Client: The target is acetyl-CoA acetyltransferase from Acetobacteraceae, possibly one domain of it.
Target sequence: MALTLQSAPAIATTVHSSDDAAVKAVTEQFATDLAKGDLKAISLLYTGDAKLLPPNATAISGRAAILTYFKKNLRPDLVARAKFSHYEIYGGGDAATSMSEMEMYDGKGRVVERGRQIIVLIKQGGEWKIHRDMWSDNTPTMACN
Starting antibody, heavy then light variable domain: VH: EVQLVESGGGLIQPGGSLRLSCAASGFEDNDDEGSWVRQAPGKGLEWVSVIYSVGSTYYADSVKGRFTISRDNSKNTLYLQMSSLRAEDTAVYYCARLTFTGEIYWGQGTMVTVSS VL: DIQMTQSPFTLSASVGDRVTITCRASQSTGLPYNWYQQKPGKAPKLLIYAADDRASGVPSRFSGSESGTDFTLTISSLQPEDFATYYCQQFFNDPWTFGQGTKVEIK

The predicted pose of the binder on its target:
């Protein structure tokens, strides 16, 4: 019984866990900044040449275009809060991926968007930043019938 | 207060090379995107190239492999190295800089004429 | 690439007229576009960004709107200084693309 407990190489796993926490923290910072309505701070979580890959639209290239997208689509009067859950994080060192489930809420706590997100992150100047951001939208769309 | 001044244009023979410069003043950070946009006489605006703040570059298909955009942040200057010039490259070349907040500034342009 | 189709190509108008210029994108970006004014021998001047936000110092007679892939620049009462060429532009996707231009001429 004591052999199996002492032979576990938990130390090596712990070193890679610190990258996972730092990568997760970027998405959690997105939620924090959204709750403040600070779209400029959100855009700074992205690399200068990042791309958004929204459903049913072309890619949005560069941080300035991304901020313009957020001003239109994350307007503070319509979206008050975001929740990210079920993280799966792979990689580390200089590049990582993070997958999560997301929900967006208005000021009355109603869900206004649900989806799944996968992001590519790269490390720039010691900081993890979002380089590619793709999501699906599983919020039911009201069809004109 | 932001000023962009292009230089380096002129008359050149086909197959020749030129280097355009765009000196900026009034910018205080390096988060902007730098672009070159050209306008042939009597024609509309055509995007040529972009360099992002982090150094990545993209080019119009018509100039790929012949033109190179670069930037020197210590001099606050954009460059366009043009080689293998053709008659269809004849245009006024504008530099443009797009700020983080979506404002765009243009230089006054420099004329490049490619003629035998 | 996103193609920008601008109409009309040329427009003749008198001072005081309401002028409307339309730009259609070949596919949706989910984002509104920019409008520029250009006078002969001068660099383009930003008028409208993000479809409906006037740039600093631009008179209120200039306005922009969008519907789907259609973007509209309106000059509510044309002034003598408004005779120029106007361009729409997308800057959200590489490469940037411009409309062909609309020349507004005195009637």
């Amino acid at each position: 019984m004591a052999l199996t407990l002492q032979s576990a190489p938990a130390i090596a796993t712990t070193v890679h866990s610190s990258d996972d926490a730092a990568v997760k923290a970027v998405t959690e910072q997105f939620a924090t900044d959204l709750a403040k309505g600070d779209l400029k701070a959100i855009s700074l979580l992205y690399t200068g040449d990042a791309k958004l890959l929204p459903p049913n639209a072309t890619a949005i290239s560069g941080r300035a275009a991304i901020l313009t997208y957020f001003k239109k689509n994350l307007r503070p009067d319509l979206v008050a809060r975001a929740k990210f859950s079920h993280y799966e994080i792979y990689g580390g060192g200089d590049a990582a991926t993070s997958m999560s489930e997301m929900e967006m809420y208005d000021g009355k706590g109603r869900v206004v968007e649900r989806g799944r997100q996968i992001i590519v992150l790269i490390k720039q100047g010691g900081e993890w930043k979002i380089h590619r951001d793709m999501w699906s939208d599983n919020t039911p769309t009201m069809a004109c019938n | 207060e932001v000023q962009l001044v292009e230089s380096g244009g002129g008359l050149i023979q086909p197959g020749g090379s030129l280097r355009l410069s765009c000196a900026a003043s009034g910018f205080e950070d390096n988060d902007d995107e730098g672009s070159w946009v050209r306008q042939a006489p009597g024609k509309g605006l055509e995007w040529v190239s972009v360099i992002y703040s982090v150094g990545s570059t993209y080019y119009a298909d018509s100039v790929k492999g012949r033109f190179t955009i670069s930037r020197d942040n210590s001099k606050n200057t954009l460059y366009l190295q043009m080689s293998s010039l053709r008659a269809e490259d004849t245009a006024v070349y504008y530099c443009a800089r797009l700020t983080f907040t979506g404002e765009i500034y243009w230089g006054q342009g420099t004329m490049v004429t490619v003629s035998s | 690439d996103i193609q920008m189709t601008q109409s009309p190509f040329t427009l003749s108008a008198s001072v005081g007229d309401r002028v409307t210029i339309t730009c259609r994108a070949s596919q949706s970006t989910g984002l509104p576009y920019n409008w520029y004014q250009q006078k002969p021998g001068k660099a383009p001047k930003l008028l409208i960004y993000a479809a409906d936000d006037r740039a600093s110092g631009v008179p209120s007679r200039f306005s922009g709107s969008e519907s789907g892939t259609d973007f509209t620049l309106t000059i509510s009462s044309l002034q003598p200084e408004d005779f120029a060429t106007y361009y729409c532009q997308q800057f959200f996707n590489d490469p940037w693309t411009f409309g062909q231009g609309t020349k507004v001429e005195i009637k």
Everything said here about structure or binding is computed; none of it has been measured.

Client: Numbering runs straight along each chain. The first mutant is heavy S56→Y + light G30→W. Heavy S56 hydrogen-bonds to target D49, and the backbone of light G30 hydrogen-bonds to target K72. How does it do?

Consultant: It ranks far worse, so the starting design stays the baseline. The model no longer settles on a reliable pose, so there are no new contacts to read. Both replacements are much larger, and crowding is a plausible cause.

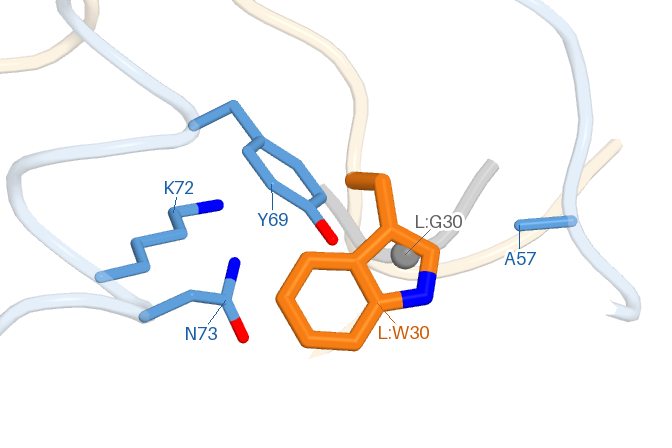
Light G30→W, with target residues A57, Y69, K72 and N73; the old side chain is gray, the new one orange and the target blue. The close-ups each come from a single predicted structure, whose polar contacts are dashed; a bond that most other predictions lack is treated as absent in the text.

Client: Next is heavy Y52→T + light S28→W + light G30→D + light P32→Q. Heavy Y52 lies against target G48, D49 and G62. Light S28 grazes target T58, light G30 bonds to K72 through its backbone, and light P32 rests on K72. What happens?

Consultant: Predicted binding is far weaker, and the baseline stands. Again no dependable pose emerges. Threonine has no aromatic ring to cover the surface heavy Y52 covers, which may contribute, but four mutations arrive together and none can be singled out.

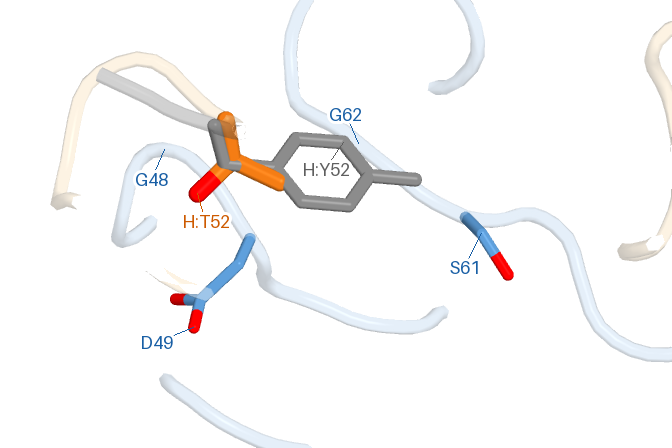
Heavy Y52→T, laid onto the earlier design's pose, with target residues G48, D49, S61 and G62.

Client: Now a single mutation, light F92→A. The phenylalanine touches target A65 and T68, and its backbone hydrogen-bonds with the backbone of target S61. Does trimming it matter?

Consultant: The mutant ranks better and becomes the baseline, with light A92 carried forward. The backbone bond to S61 survives. Nearby, light S28 gains a hydrogen bond to the backbone of target T58, light N93 gains one to S61, and light P32 reaches T68, while light L31 lets go of I60 and Y69. The smaller side chain probably gives its neighbours room to settle.

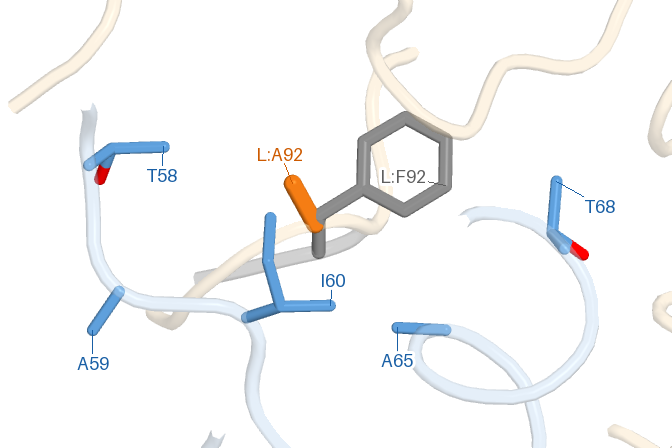
Light F92→A, with target residues T58, A59, I60, A65 and T68.

Client: On that baseline, take heavy Y52→W + light Y33→R. Heavy Y52 touches target D49 and G62; light Y33 only brushes target K72.

Consultant: This one is far inferior by the score, and the baseline is unchanged. No trustworthy pose is left to inspect. Arginine near target K72 puts two positive charges close together, a possible cost, though the tryptophan could equally be to blame.

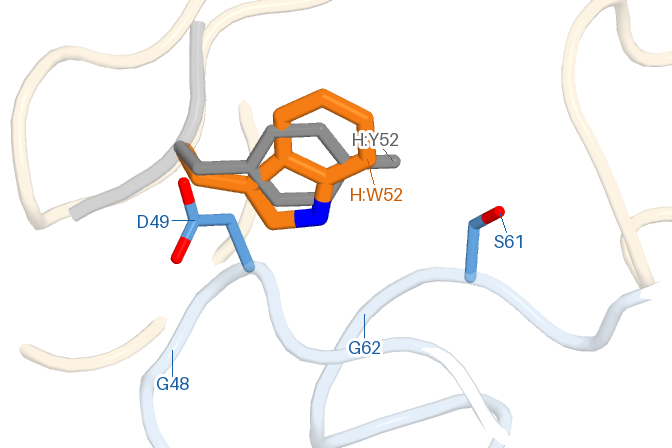
Heavy Y52→W, with target residues G48, D49, S61 and G62.

Client: And heavy Y52→L + light S28→M + light Y33→D + light F91→K? Heavy Y52 still covers D49 and G62. Light S28 touches target T58 and hydrogen-bonds to its backbone, light Y33 skims K72, and light F91 sits on target A65 and T68.

Consultant: Predicted binding is much reduced, so nothing is kept. The pose is lost here too. One likely problem is the lysine, which brings a charge to a spot where light F91 offered a greasy ring to an alanine, but the mutations can't be separated.

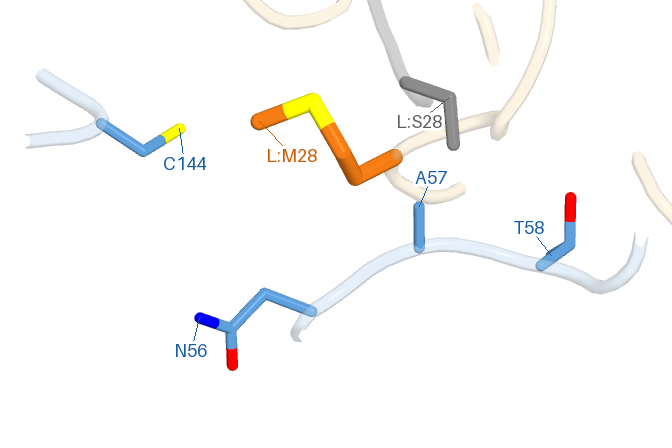
Light S28→M, with target residues N56, A57, T58 and C144.

Client: The next mutant is heavy S56→A + light P32→N. Heavy S56 touches target D49 and hydrogen-bonds to it; light P32 lies on A65 and T68.

Consultant: It ranks far lower, and the baseline holds. This time the contacts can be read. Heavy A56 still touches D49 but has lost the hydrogen bond. Light N32 stays on T68 and hydrogen-bonds to the backbone of A65. Light T29 now reaches T58, light L31 reaches K72, and light S28 bonds to T58 through its backbone instead of its side chain. Light E66 loses its salt bridge with target K72, which may be a large part of the cost.

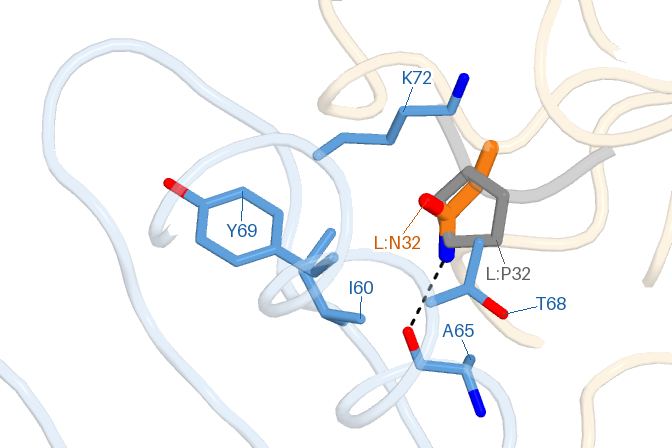
Light P32→N, with target residues I60, A65, T68, Y69 and K72.

Client: Then heavy V54→N + heavy F100→L. Heavy V54 rests on target D49, and heavy F100 on K40, R63 and L67.

Consultant: The pair is superior by the score, so both mutations join the baseline. Heavy N54 touches G48 and D49 and hydrogen-bonds to D49. Heavy L100 keeps K40 and R63 but trades L67 for L44. Asparagine can bond with the acidic D49 where valine cannot, a likely gain, though the leucine may share the credit.

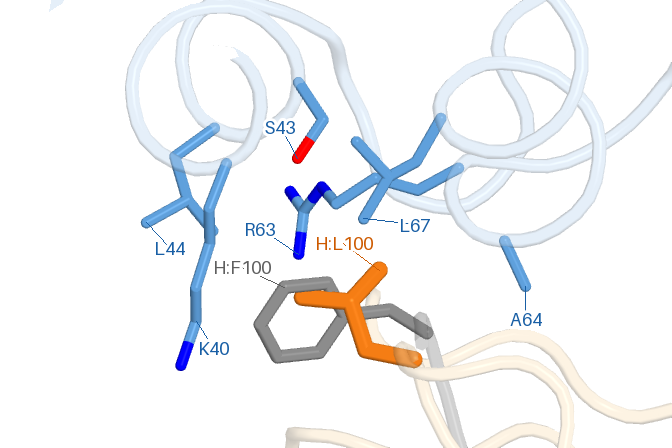
Heavy F100→L, with target residues K40, S43, L44, R63, A64 and L67.

Client: What about heavy S53→I + heavy L98→R + light S28→F + light D94→S? Heavy S53 hydrogen-bonds to target R63, heavy L98 sits on A64, light S28 grazes A57 and T58, and light D94 forms a salt bridge with target K51.

Consultant: Predicted binding is far weaker, and the baseline is kept. No reliable pose remains. Serine in place of light D94 removes the negative charge that pairs with K51, a plausible loss among four simultaneous mutations.

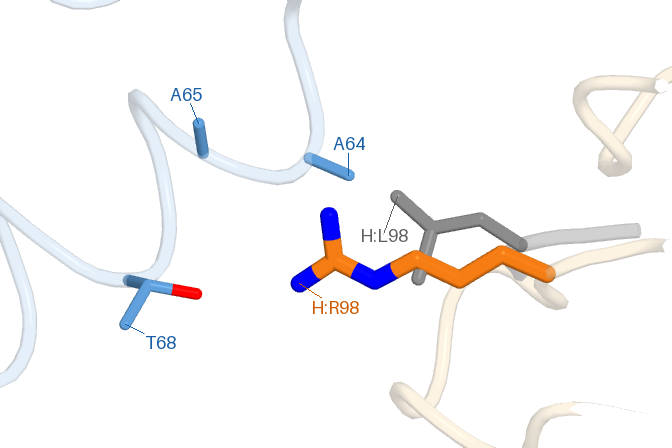
Heavy L98→R, laid onto the earlier design's pose, with target residues A64, A65 and T68.

Client: Next, heavy Y52→T + light S28→F + light L31→F + light N93→D. Heavy Y52 covers target G48, D49 and G62. Light S28 skims A57 and T58, light L31 has no lasting contact, and light N93 rests on A59.

Consultant: The mutant ranks worse, though not drastically, and is dropped. Heavy T52 holds on to D49 only. Light F28 grazes N56, A57 and T58, light F31 picks up T68 and Y69, and light D93 keeps A59 while hydrogen-bonding to S61. The shrunken contact at heavy 52 may outweigh those gains, since threonine is much smaller than tyrosine.

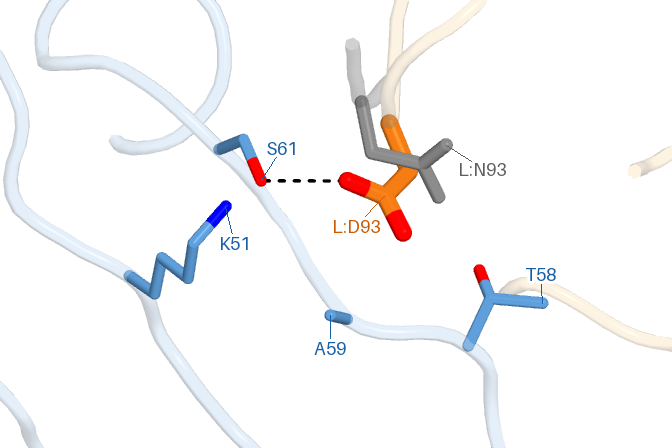
Light N93→D, with target residues K51, T58, A59 and S61.

Client: Now heavy Y58→S + heavy L100→N + light A92→L + light N93→H. Heavy Y58 brushes D49, heavy L100 covers target K40, L44 and R63, the backbone of light A92 bonds with that of S61, and light N93 touches A59.

Consultant: It falls far below the baseline, which stays. The pose is no longer dependable. Swapping greasy heavy L100 for polar asparagine probably weakens the contact with target L44, but the other three changes may matter as much.

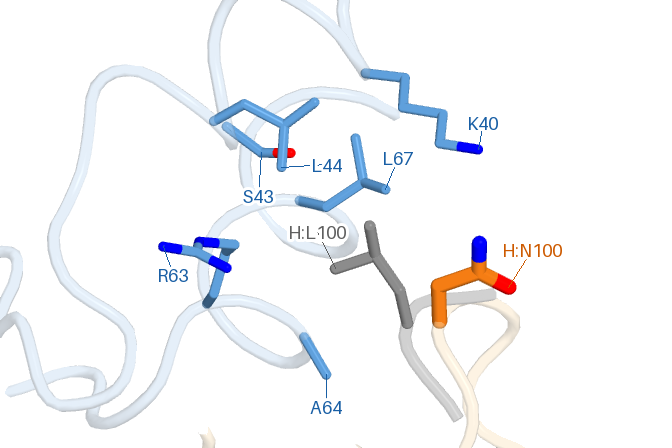
Heavy L100→N, laid onto the earlier design's pose, with target residues K40, S43, L44, R63, A64 and L67.

Client: And heavy Y52→D + light G30→V? Heavy Y52 covers G48, D49 and G62, and light G30 bonds to target K72 through its backbone.

Consultant: By the score this is far inferior, so neither mutation is kept. The model finds no firm pose. An aspartate at heavy 52 would face target D49, and two negative charges so close are likely to repel.

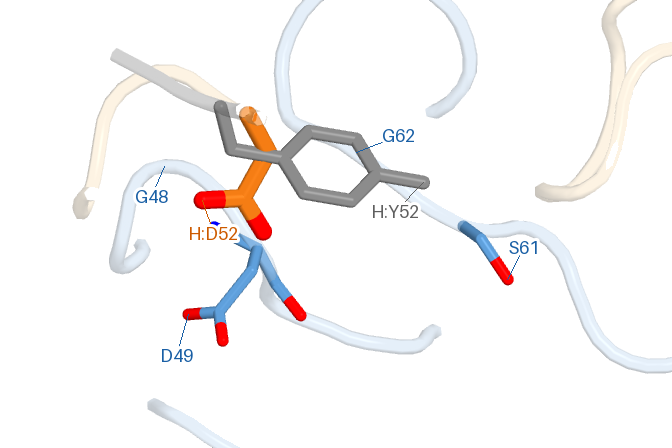
Heavy Y52→D, laid onto the earlier design's pose, with target residues G48, D49, S61 and G62.

Client: Take heavy E33→D + light G30→N. Heavy E33 lightly touches target G48, G62, R63 and A64; light G30 has its backbone bond to K72.

Consultant: Predicted binding is essentially unchanged, and the baseline stays as it is. Heavy D33 loses its contact, and light N30 merely grazes K72 and N73. Light N93, however, gains a hydrogen bond to target K51, which perhaps balances the losses.

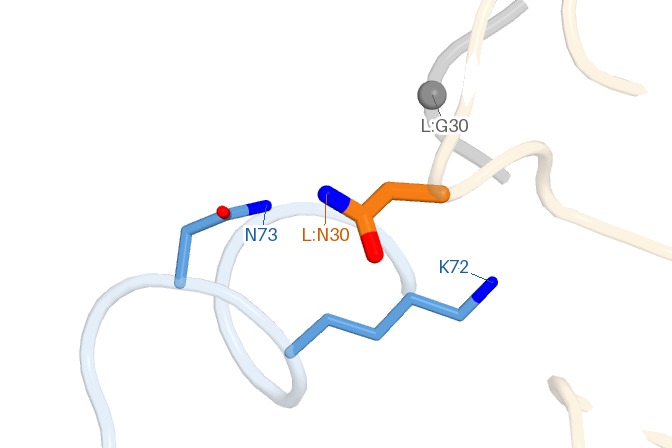
Light G30→N, with target residues K72 and N73.

Client: Next is heavy L98→T + light N93→D. Heavy L98 rests on target A64, and light N93 on A59.

Consultant: Predicted binding is improved, and both mutations carry forward. Light D93 forms a salt bridge with target K51, hydrogen-bonds to S61 and keeps A59. Heavy T98 just grazes A64, heavy E33 now hydrogen-bonds to the backbone of A64, and light S28 touches A57. An acid opposite a lysine is the likely benefit, although the same light mutation sat in an earlier mutant that ranked worse.

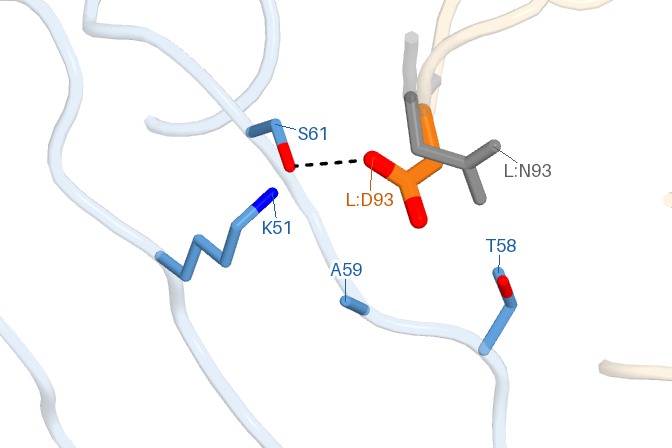
Light N93→D, with target residues K51, T58, A59 and S61.

Client: Then heavy G102→L + light G30→V + light P32→I + light W96→F. Heavy G102 brushes target T68, light G30 grazes Y69, K72 and N73, light P32 covers I60, A65 and T68, and light W96 has no steady contact.

Consultant: This mutant ranks higher, and all four mutations enter the baseline. Heavy L102 now covers A64, L67, T68 and K71. Light I32 adds Y69 to its contacts, light V30 grazes T58, and light F96 grazes S61. Light S28 loses its bond to T58, and light F91 its touch on T68. The added greasy surface, above all at heavy 102, is the probable reason, but no mutation is isolated.

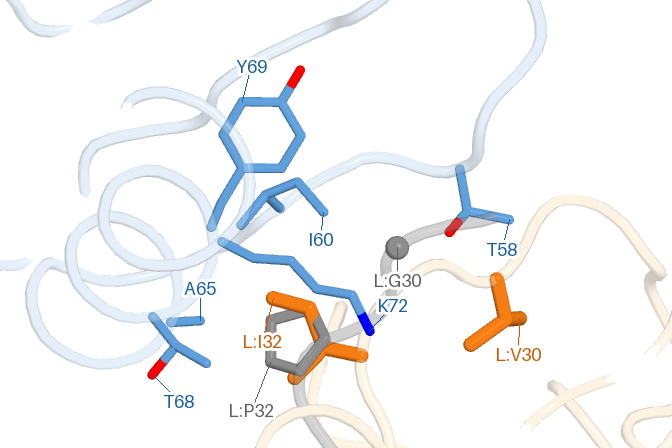
Light P32→I and light G30→V, with target residues T58, I60, A65, T68, Y69 and K72.

Client: Now heavy S56→G + heavy Y58→R + light Q27→R + light F91→Y. Heavy S56 touches and hydrogen-bonds to D49, heavy Y58 has no steady contact, light Q27 skims T58, and light F91 lies on target A64 and A65.

Consultant: The score barely moves, so the baseline is retained. Heavy G56 only grazes D49, and light Y91 only grazes A64 and A65. Light R27 touches nothing lasting, and heavy R58 sits near the like-charged target K51 and R132. Heavy N54 gains a hydrogen bond to the backbone of D49, which may make up for the one lost at heavy 56.

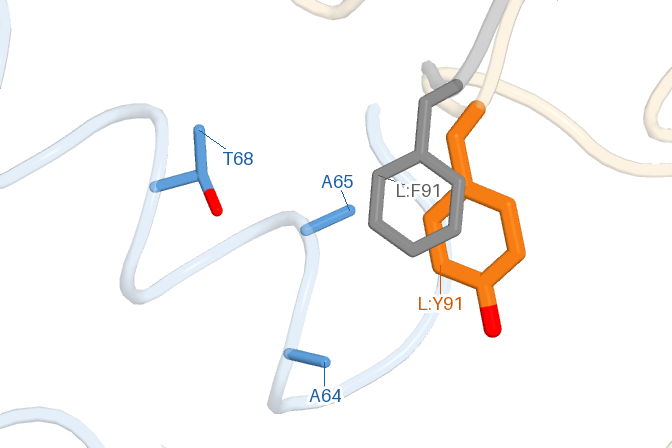
Light F91→Y, with target residues A64, A65 and T68.

Client: What of light L31→N + light F91→Y? Light L31 covers target A57, I60 and Y69; light F91 covers A64 and A65.

Consultant: It ranks level with the baseline, which is kept. Light N31 has no lasting contact, light Y91 only skims A64 and A65, and light I32 loses I60. The contacts don't explain why these losses cost nothing.

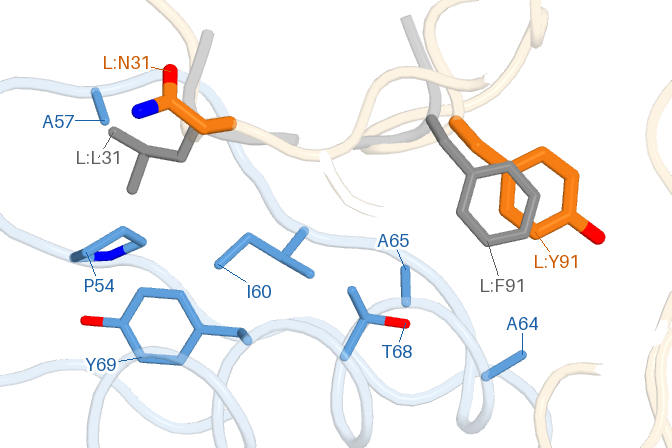
Light L31→N and light F91→Y, with target residues P54, A57, I60, A64, A65, T68 and Y69.

Client: And heavy E33→F + heavy S56→K + light T29→N + light A92→D? Heavy E33 touches target A64 and hydrogen-bonds to the backbone of R63 and A64. Heavy S56 touches and bonds to D49. Light T29 touches N56 and A57 and shares a backbone bond with T58, as light A92 does with S61.

Consultant: Predicted binding is far weaker, and the baseline survives. Heavy F33 keeps A64 but loses both hydrogen bonds, which phenylalanine's side chain cannot make. Heavy K56 touches D49 without bonding to it. Light N29 bonds to the backbone of N56 and keeps A57 but loses T58. Light D92 keeps S61, bonds to T58 and touches I60. Heavy Y58 gains a bond to D49, while heavy N54 loses its packing there, heavy L102 loses L67 and light I32 loses I60. The lost bonds at heavy 33 are one likely cost among several.

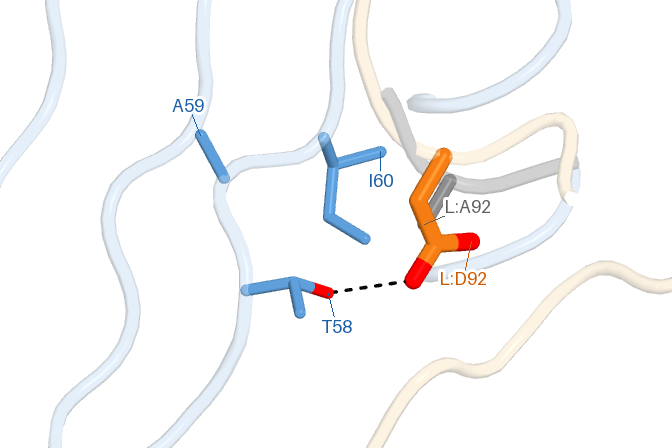
Light A92→D, with target residues T58, A59 and I60.

Client: So which design finishes on top?

Consultant: The mutant that brought in heavy L102. It carries heavy V54→N + L98→T + F100→L + G102→L and light G30→V + P32→I + F92→A + N93→D + W96→F, and it ranks far better than the starting design.
Final design: VH: EVQLVESGGGLIQPGGSLRLSCAASGFEDNDDEGSWVRQAPGKGLEWVSVIYSNGSTYYADSVKGRFTISRDNSKNTLYLQMSSLRAEDTAVYYCARTTLTLEIYWGQGTMVTVSS VL: DIQMTQSPFTLSASVGDRVTITCRASQSTVLIYNWYQQKPGKAPKLLIYAADDRASGVPSRFSGSESGTDFTLTISSLQPEDFATYYCQQFADDPFTFGQGTKVEIK

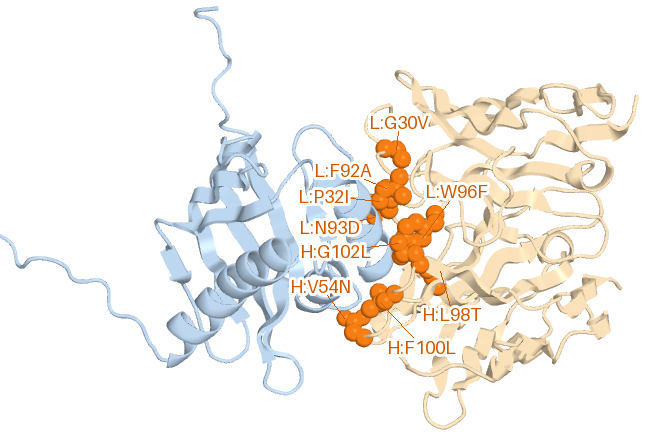
The whole final complex, with the target in pale blue, the binder in pale orange, and the side chains that differ from the start as orange spheres.

Client: What does this target want from a binder?

Consultant: The predictions favor acids opposite its basic residues. In the final model heavy D31 pairs with target R63, light D93 with K51, and light D52 and E66 with K72. Of these, only light 93 was varied, and aspartate there gave mixed results depending on its companions.

Around target D49, they favor heavy Y52 for coverage and polar heavy N54 for a hydrogen bond. Every mutant that replaced Y52 ranked worse, though always alongside other changes. Heavy S56 also bonds to D49, yet glycine was tolerated there in one combination. Heavy E33 is best kept or changed gently: aspartate made no difference, while phenylalanine came with a large loss.

Along the stretch from target L44 to K71, greasy side chains suit heavy 100 and 102 and light 32; polar replacements at heavy 100 and light 32 appeared only in mutants that ranked far worse. Light 91 accepts tyrosine as readily as phenylalanine, but lysine appeared in a failure.

The clearest single lesson is light 92, where alanine alone beat phenylalanine; leucine and aspartate there came only with large losses. Avoid bulky side chains at light 28, where every one tried accompanied a worse rank. Light 30 gives no simple rule, since valine appeared in both a failure and a success.